Researcher: The target is the molybdopterin synthase sulfur carrier subunit from an unclassified Acidobacteriota bacterium.

Target sequence: MTVSVLLFARYREAAGTPSVEVEVPANATLADVWDRVRARIPSLRREERPMFSCDRAYARGDRALTGHEEIAVFPPVSGG

Starting antibody Fv, numbered sequentially along each chain: VH: QVQLQESGAEVMKPGASVKISCKATGYIDSDYSIEWMKQRPGGGLEYIGEIYPGDGSTYYNEKFKGKATFTADTSSNTAYMQLSSLTSEDSAVYYCARSYYTPDYWGQGTTLTVSS VL: DIELTQSPATLSVTPGDSVSLSCRASQSVLDFLHWYQQKSHEPPRLLIKYASARLSGIPSRFSGSGSGTDFTLSINSVETEDFGMYFCGQGYTYNVTFGGGTKLEIK

Predicted structure:
């Protein structure tokens, strides 16, 4: 299935676009989606794992998807 | 389901090089990485790094730069790790894993023994 | 690198006891903390991902909790097949790290 992922902050800048579409298997999780995004955008491969939003609420990476969700990824707040 | 099959155990002398293979079968999407881990006897796991076979790009943990080299052959769905200038400190079990299906898709491990 | 500190190093119990294993991170890893079981001569087996999500086929006596820096793996009513090593691992950063492990052994 194809999912659309909204990119925020430095992810948006690194990708050069506010969103990206990726193909994932049926019953993919949010973490699987991020792995597809970083595979397609090499500049994201060394980033810390993102915080996820799914349908405008914080979501865990192990959340399974149906393909109709609004997905957003954004960098966690730096601890430094 | 993804399965990762590693090459067999190796006994090597100090100063030699060895190449360990990791063949992926099942779900073989070009947008994955192969990660490599080291485990010494009685010790914990150490992350060596990863390779993206689709574009050949690699990341190495600083501790293993110069020691480990990753390559991949996409026509055979096989990733390789070469360890150079072997010492007794390299004696360990080496695992490959596909990051896409995080640790559930570990290879069976390759035991490397470096002895004189 | 993010250091993961597991305690205790060894936990000696009788089957039927309930136990808790601790993993503490040197900085927040959000919920990107995973628990593995490893028996002799086997690769690690993922039990819990993302702090609390039990994988399919893992017995319900295993549960995980925590976020940020403090994480716990709980085993309710330990069975004989549960003895072995337990590791936590973090996937928050690209430079993955693992804890030193807790050995669960028969008393």
């Amino acid at each position: 299935m194809t999912v659309s992922v909204l990119l925020f902050a430095r992810y948006r800048e690194a990708a050069g676009t506010p969103s990206v579409e990726v193909e994932v298997p049926a019953n993919a999780t949010l973490a699987d989606v991020w792995d597809r995004v970083r595979a397609r955008i090499p500049s994201l491969r060394r980033e810390e794992r993102p915080m996820f939003s799914c349908d405008r609420a914080y979501a865990r990476g192990d959340r399974a998807l149906t393909g109709h969700e609004e997905i957003a990824v954004f960098p966690p707040v730096s601890g430094g | 389901q993804v399965q990762l099959q590693e090459s067999g155990a190796e006994v090597m002398k100090p100063g030699a090089s060895v190449k360990i293979s990791c063949k992926a079968t099942g779900y073989i999407d070009s947008d994955y990485s192969i990660e490599w881990m080291k485990q010494r006897p009685g010790g914990g796991l150490e992350y060596i790094g990863e390779i993206y076979p689709g574009d050949g790009s690699t990341y190495y943990n600083e501790k293993f730069k110069g020691k480990a080299t990753f390559t991949a052959d996409t026509s055979s769905n096989t990733a390789y790790m070469q360890l150079s200038s072997l010492t007794s400190e390299d004696s360990a079990v080496y695992y490959c894993a596909r990051s896409y299906y995080t640790p559930d898709y570990w290879g069976q491990g390759t035991t490397l023994t470096v002895s004189s | 690198d993010i250091e993961l500190t597991q305690s205790p190093a060894t936990l000696s119990v009788t089957p039927g006891d309930s136990v808790s294993l601790s993993c503490r991170a040197s900085q927040s890893v959000l919920d990107f903390l995973h628990w593995y079981q490893q028996k002799s001569h086997e690769p690690p087996r993922l039990l819990i991902k993302y702090a609390s999500a039990r994988l399919s086929g893992i017995p319900s006596r295993f549960s995980g909790s925590g976020s940020g820096t403090d994480f716990t793996l709980s085993i309710n009513s330990v069975e004989t097949e549960d003895f072995g090593m337990y590791f936590c691992g973090q996937g928050y950063t690209y430079n993955v790290t693992f804890g030193g492990g807790t050995k669960l052994e028969i008393k």

Modeller: All structures and binding effects here are model predictions, so experiments might show something different.

Researcher: The first candidate pairs VH D29G with VH Y100F. Asp29 in CDR-H1 forms a salt bridge with target Arg36, while Tyr100 in CDR-H3 hydrogen-bonds to that arginine and packs against it and target Asp35. Does this strengthen or weaken the predicted complex?

Modeller: It weakens it, and no reliable pose emerges. Losing both a carboxylate and a hydroxyl probably leaves Arg36 short of polar partners.

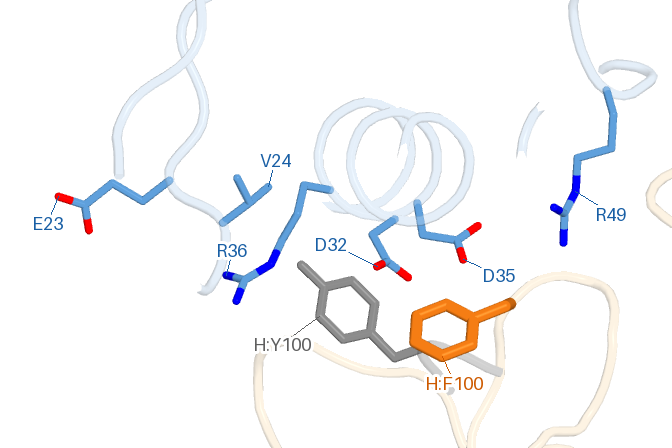
VH Y100F near target Asp35 and Arg36, with the old side chain gray, the new one orange and target residues blue. Dashes in these pictures mark polar contacts in a single prediction; the description keeps to bonds found in a majority of the models.

Researcher: Next come VH D29F, VH Y100S and VL Y92F. In CDR-L3, Tyr92 hydrogen-bonds to target Glu48, packs against Glu48 and Pro76, and pairs backbones with Arg49. Are these tolerated without loss of predicted affinity?

Modeller: No, predicted affinity falls, and the binding mode is uncertain. Arg36 again loses two partners, which may explain it, but the changes cannot be separated.

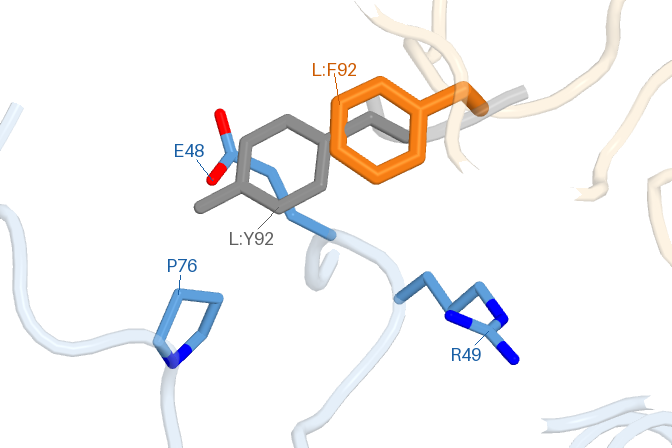
VL Y92F beside target Glu48, Arg49 and Pro76.

Researcher: What's the verdict on VH Y52W, VL G91N and VL Y94S? Tyr52 in CDR-H2 hydrogen-bonds to target Arg38 and rests against Ala39 and Arg45. In CDR-L3, Gly91 grazes target Arg49 and Tyr94 lies against Arg46.

Modeller: Unfavourable, with much weaker predicted binding and no dependable pose. Tryptophan may crowd the target helix, and serine offers Arg46 little surface.

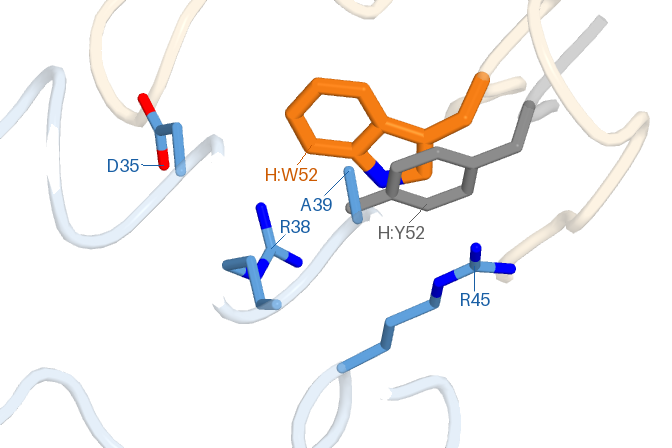
VH Y52W near target Arg38, Ala39 and Arg45.

Researcher: VH Y52I, VH Y100K and VL Y92N replace the tyrosines at target Arg45, Arg36 and Glu48, respectively. Does the modelled antibody bind more or less avidly?

Modeller: Far less avidly, it seems, with no settled placement. Three rings disappear, and the lysine might be repelled by Arg36.

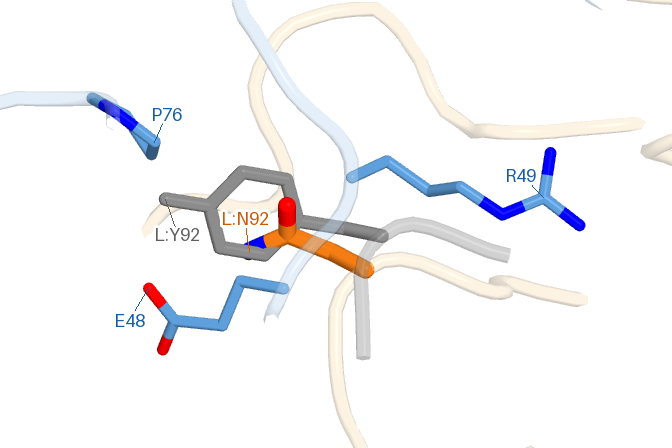
VL Y92N beside target Glu48, Arg49 and Pro76.

Researcher: VH Y27Q alters a CDR-H1 residue with no lasting target contact, and VL D31E lengthens the CDR-L1 aspartate that bridges to target Arg60. Do they strengthen or weaken the complex?

Modeller: Neither, in the prediction, so the parent sequence stays. Gln27 also makes no lasting contact. Glu31 trades the salt bridge for packing on Arg60 and a hydrogen bond to the backbone of target Gly61. Gains and losses elsewhere seem to cancel too.

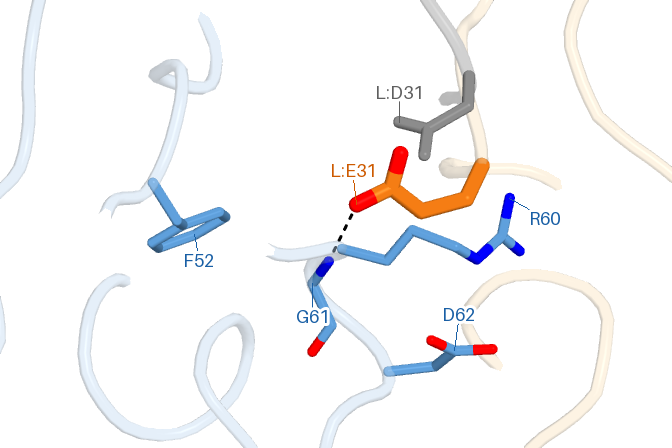
VL D31E near target Arg60 and Gly61.

Researcher: Are VH D55Y, VL Y50H and VL Y92V tolerated? Asp55 in CDR-H2 forms a salt bridge with target Arg45. Tyr50 in CDR-L2 covers target Ala31, Gly61 and Asp62 and makes a backbone hydrogen bond with Arg60, while Tyr92 sits against Glu48 and Pro76.

Modeller: No, predicted affinity drops sharply and the pose is unresolved. Removing an acid while shrinking two packing residues probably undermines several sites at once.

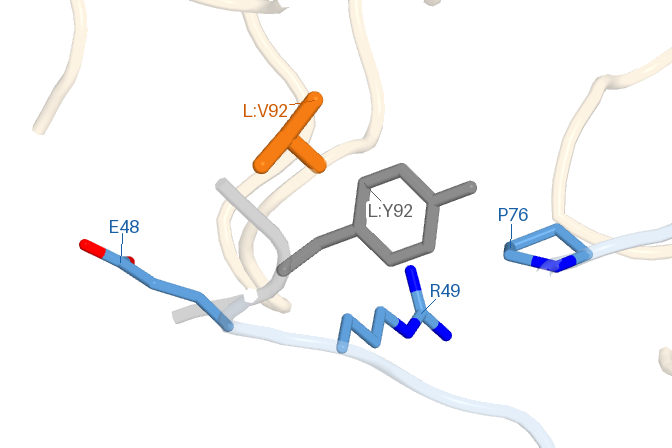
VL Y92V beside target Glu48, Arg49 and Pro76.

Researcher: What's the verdict on VL L30F and VL F32Y in CDR-L1? Leu30 touches target Pro76, and Phe32 lies against target Arg49.

Modeller: Favourable: predicted binding improves, and this becomes the parent sequence. Phe30 keeps the Pro76 contact, and Tyr32 keeps Arg49 while adding a hydrogen bond to the backbone of target Pro50. Either the new hydroxyl or a flat ring against proline could be responsible.

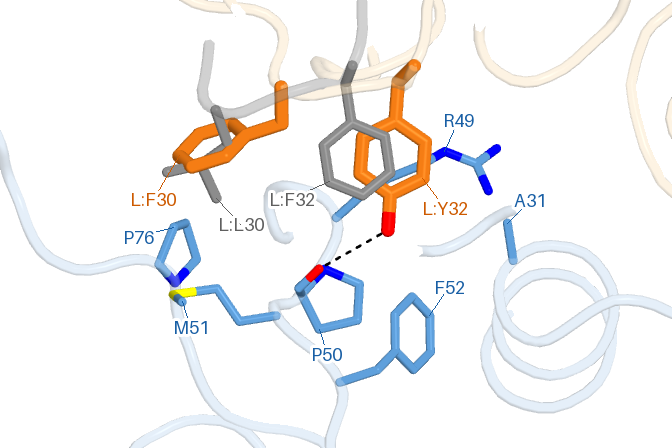
VL L30F and VL F32Y near target Arg49, Pro50 and Pro76.

Researcher: In this parent, VH Tyr52 packs against target Ala39 and Arg45, and VH Tyr100 only brushes target Asp35. After Y52N and Y100I, is binding more or less avid?

Modeller: Much less avid, the model suggests, with no trustworthy pose. Tyr100 has little contact to lose, so I suspect the missing ring at 52.

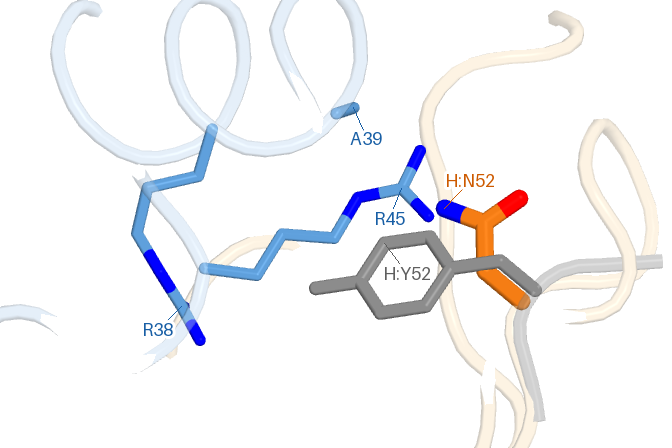
VH Y52N near target Ala39 and Arg45.

Researcher: VH D29Y replaces the acid facing target Arg36, and VL Y92N replaces the ring touching target Glu48, Arg49 and Pro76. Do they strengthen or weaken the complex?

Modeller: They weaken the predicted complex greatly, leaving its geometry unclear. Tyrosine cannot form the salt bridge, and asparagine is probably too small to span those three residues.

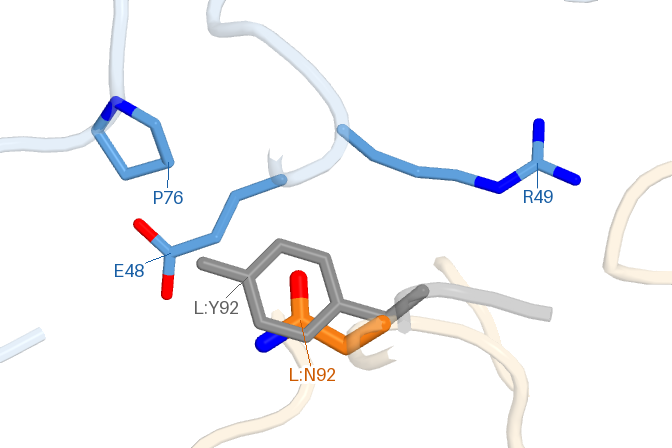
VL Y92N beside target Glu48, Arg49 and Pro76.

Researcher: Are VH Y52H, Y100S and Y101L tolerated? Tyr52 contacts target Ala39 and Arg45, Tyr100 skims Asp35, and Tyr101 in CDR-H3 packs against target Pro25 and Asp32.

Modeller: No, some predicted affinity is lost. His52 keeps Arg45 but not Ala39, Ser100 has no stable contact, and Leu101 meets target Arg49 instead. Reduced aromatic packing is a plausible cause.

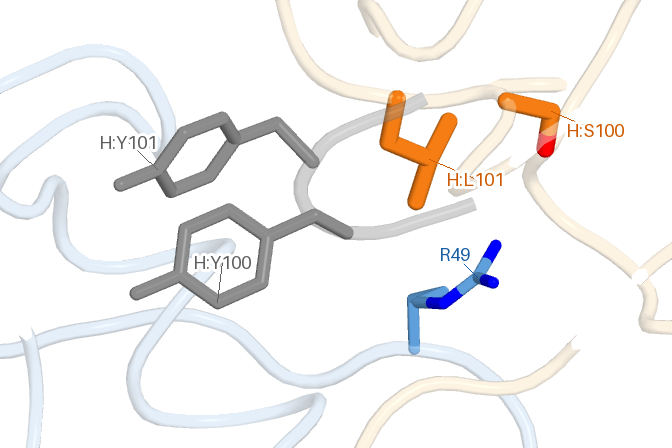
VH Y100S and VH Y101L with target Arg49.

Researcher: What's the verdict on VH D31Q and VH D55W? Asp31 in CDR-H1 bridges to target Arg36 and touches Ala39, while Asp55 bridges to Arg45.

Modeller: Strongly unfavourable for predicted binding, with no convincing pose. Two negative charges vanish opposite an arginine-rich surface, which likely explains it.

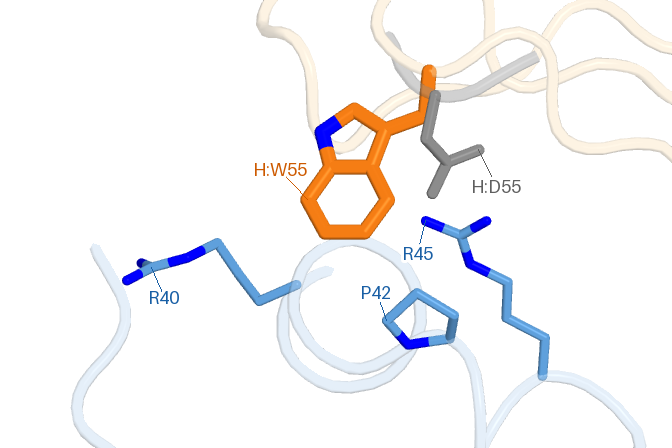
VH D55W near target Pro42 and Arg45.

Researcher: VH D55T replaces the partner of target Arg45, and VL Y50L replaces the ring on target Ala31 and Asp62. Is binding more or less avid?

Modeller: Far less avid in the model, and the placement is uncertain. Threonine lacks the charge, and leucine may fit poorly where a flat ring lies.

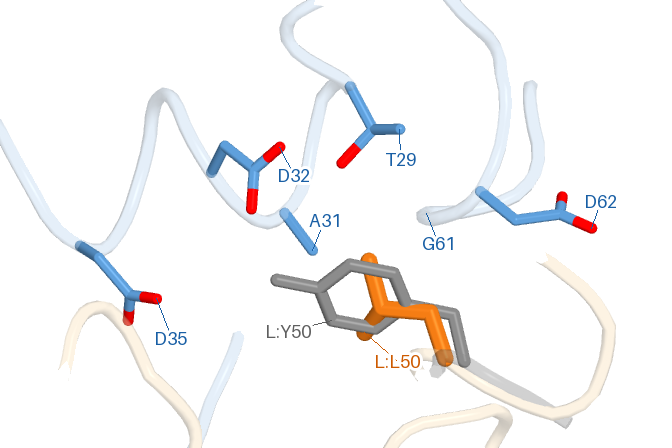
VL Y50L near target Ala31, Gly61 and Asp62.

Researcher: Do VH D55K, VL S52R and VL Y94W strengthen or weaken the complex? Asp55 pairs with target Arg45, Ser52 in CDR-L2 hydrogen-bonds to Arg60, and Tyr94 both packs against and hydrogen-bonds to Arg46.

Modeller: They weaken it severely in the prediction, and no firm pose appears. Two new positive charges at positions facing arginines suggest repulsion, which obscures any effect of the tryptophan.

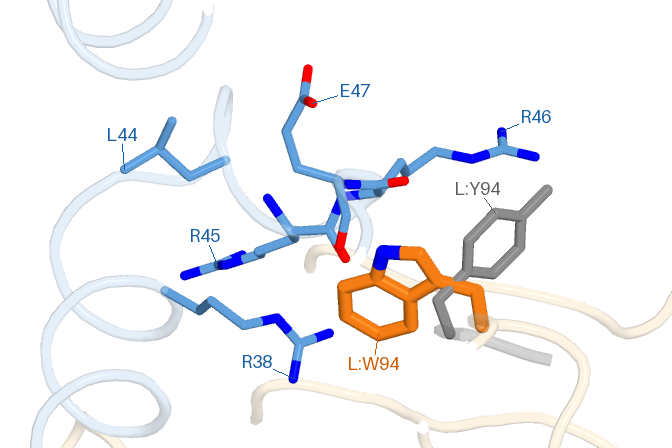
VL Y94W near target Arg45 and Arg46.

Researcher: Is VH D55T tolerated alongside VH Y100R? The old residues bridge to target Arg45 and lightly touch target Asp35, respectively.

Modeller: No, predicted affinity falls steeply, without a reliable pose. Arginine might pair with Asp35, but target Arg36 is adjacent. The recurring losses whenever Asp55 goes suggest its charge matters, though it never changes alone.

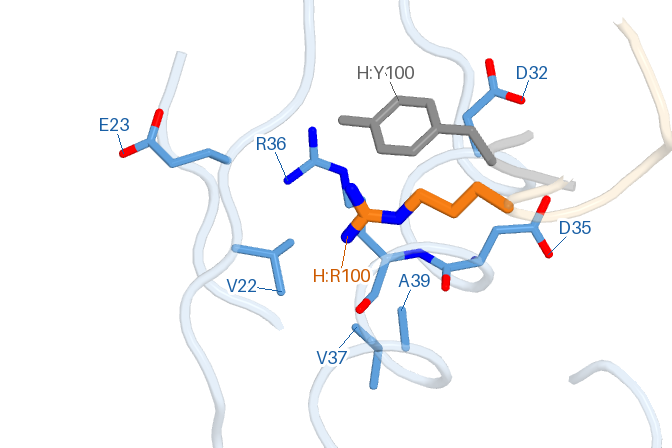
VH Y100R near target Asp35 and Arg36.

Researcher: What's the verdict on VL Y92L and VL Y94E? Tyr92 engages target Glu48, Arg49 and Pro76, and Tyr94 engages Arg46.

Modeller: Unfavourable, with much weaker computed binding. Glu94 does form a salt bridge with Arg46, but Leu92 loses steady contact, and the bridge from VH Glu50 to target Arg38 disappears. One new charge pair apparently cannot make up for that.

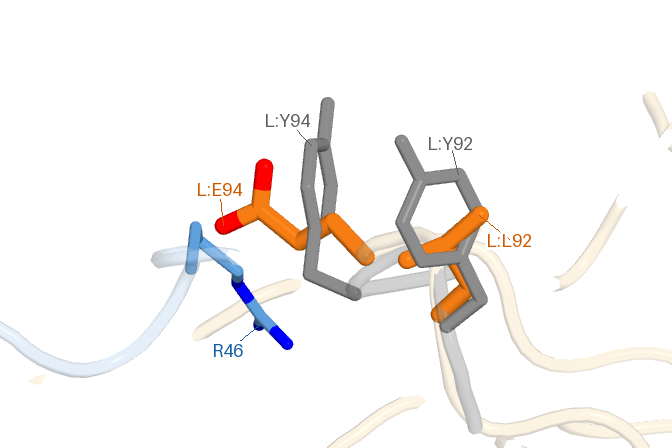
VL Y92L and VL Y94E with target Arg46.

Researcher: VH Ser57 in CDR-H2 just reaches target Arg45, and framework VL Lys49 bridges to target Asp32. After VH S57I and VL K49D, is binding more or less avid?

Modeller: Apparently neither; predicted binding looks unchanged, and the parent stays. Ile57 packs against target Pro42, while Asp49 holds no contact. New packing may offset the lost polar interactions.

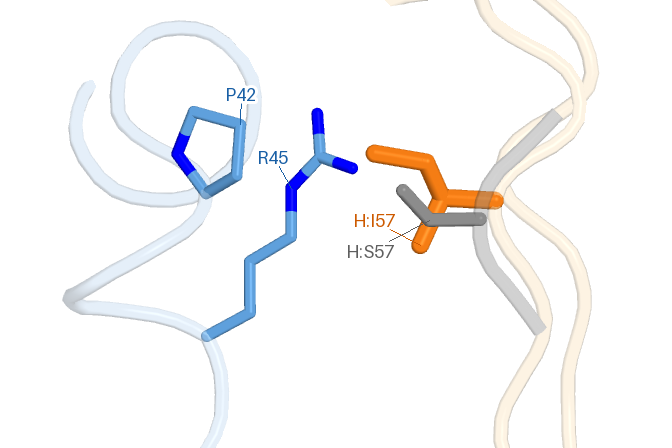
VH S57I near target Pro42 and Arg45.

Researcher: Do VH S99Y, VH Y101G and VL Y92F strengthen or weaken the complex? Ser99 in CDR-H3 has no regular contact, Tyr101 touches target Pro25 and Asp32, and Tyr92 hydrogen-bonds to Glu48 while packing there and on Arg49 and Pro76.

Modeller: They strengthen the predicted complex, giving a new parent sequence. Tyr99 packs against and hydrogen-bonds to target Arg49, and the Gly101 backbone hydrogen-bonds to Asp35. Phe92 loses the hydrogen bond to Glu48 but still packs there and on Pro76, and keeps its backbone pairing with Arg49. The extra hold on Arg49 may help outweigh a lost bridge between VH Asp31 and target Arg36.

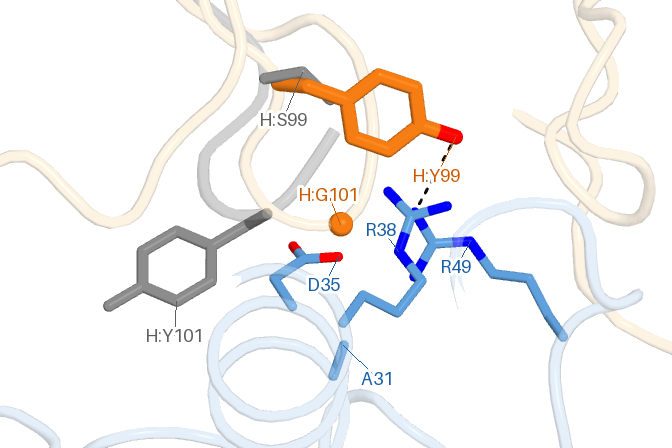
VH S99Y and VH Y101G near target Asp35 and Arg49.

Researcher: Are VL Y50F and VL G91N tolerated? Tyr50 covers target Ala31, Gly61 and Asp62, with a backbone hydrogen bond involving Arg60. Gly91 makes one with target Arg49.

Modeller: Yes, and predicted affinity even improves greatly, so both are kept. Phe50 retains all those contacts, suggesting the hydroxyl is dispensable. Asn91 keeps the backbone bond and adds packing against Arg49. That may contribute, although G91N also appears in an earlier, much poorer candidate, and the contacts hardly explain so large a gain.

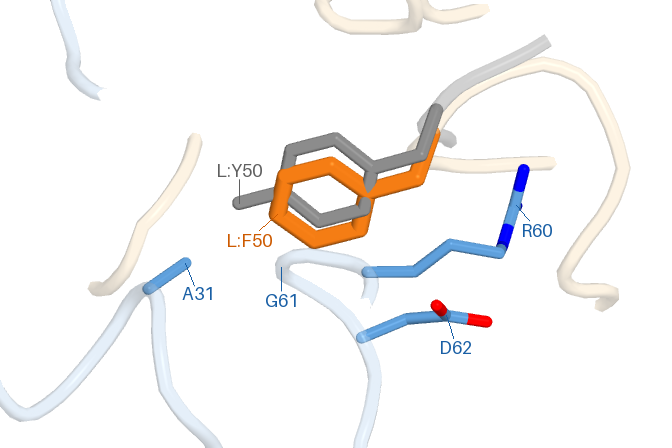
VL Y50F near target Ala31, Arg60, Gly61 and Asp62.

Researcher: Which design is best overall, and what does this target want?

Modeller: That last candidate, predicted to bind far better than the start and with a confident interface. It carries VH S99Y and Y101G, plus VL L30F, F32Y, Y50F, G91N and Y92F.

Final sequence: VH: QVQLQESGAEVMKPGASVKISCKATGYIDSDYSIEWMKQRPGGGLEYIGEIYPGDGSTYYNEKFKGKATFTADTSSNTAYMQLSSLTSEDSAVYYCARYYGTPDYWGQGTTLTVSS VL: DIELTQSPATLSVTPGDSVSLSCRASQSVFDYLHWYQQKSHEPPRLLIKFASARLSGIPSRFSGSGSGTDFTLSINSVETEDFGMYFCGQNFTYNVTFGGGTKLEIK

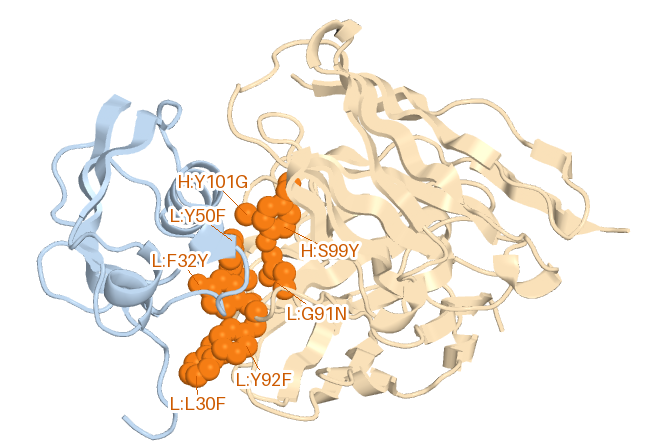
The final complex, with the target pale blue, the binder pale orange and the changed side chains as orange spheres.

Since changes always come in groups, individual preferences are inferences. The predictions favour acids facing the target's arginines: VH Asp29 at Arg36, VH Glu50 at Arg38, VH Asp55 at Arg45 and VL Asp31 at Arg60. They also favour surrounding target Arg49 with VH Tyr99, VL Tyr32, VL Asn91 and VL Phe92, while VH Gly101 offers its backbone to target Asp35.

Aromatic rings carry much of the rest. Tyrosine suits VH 52 against target Ala39 and Arg45, and VL 94 against Arg46. Phenylalanine suits VL 30 and 92 at target Pro76, and VL 50 over Ala31, Gly61 and Asp62. The predictions argue against removing the acids at VH 29 and 55, placing positive charges opposite the arginines, or swapping the rings at VH 52, VL 50 and VL 92 for small or aliphatic side chains.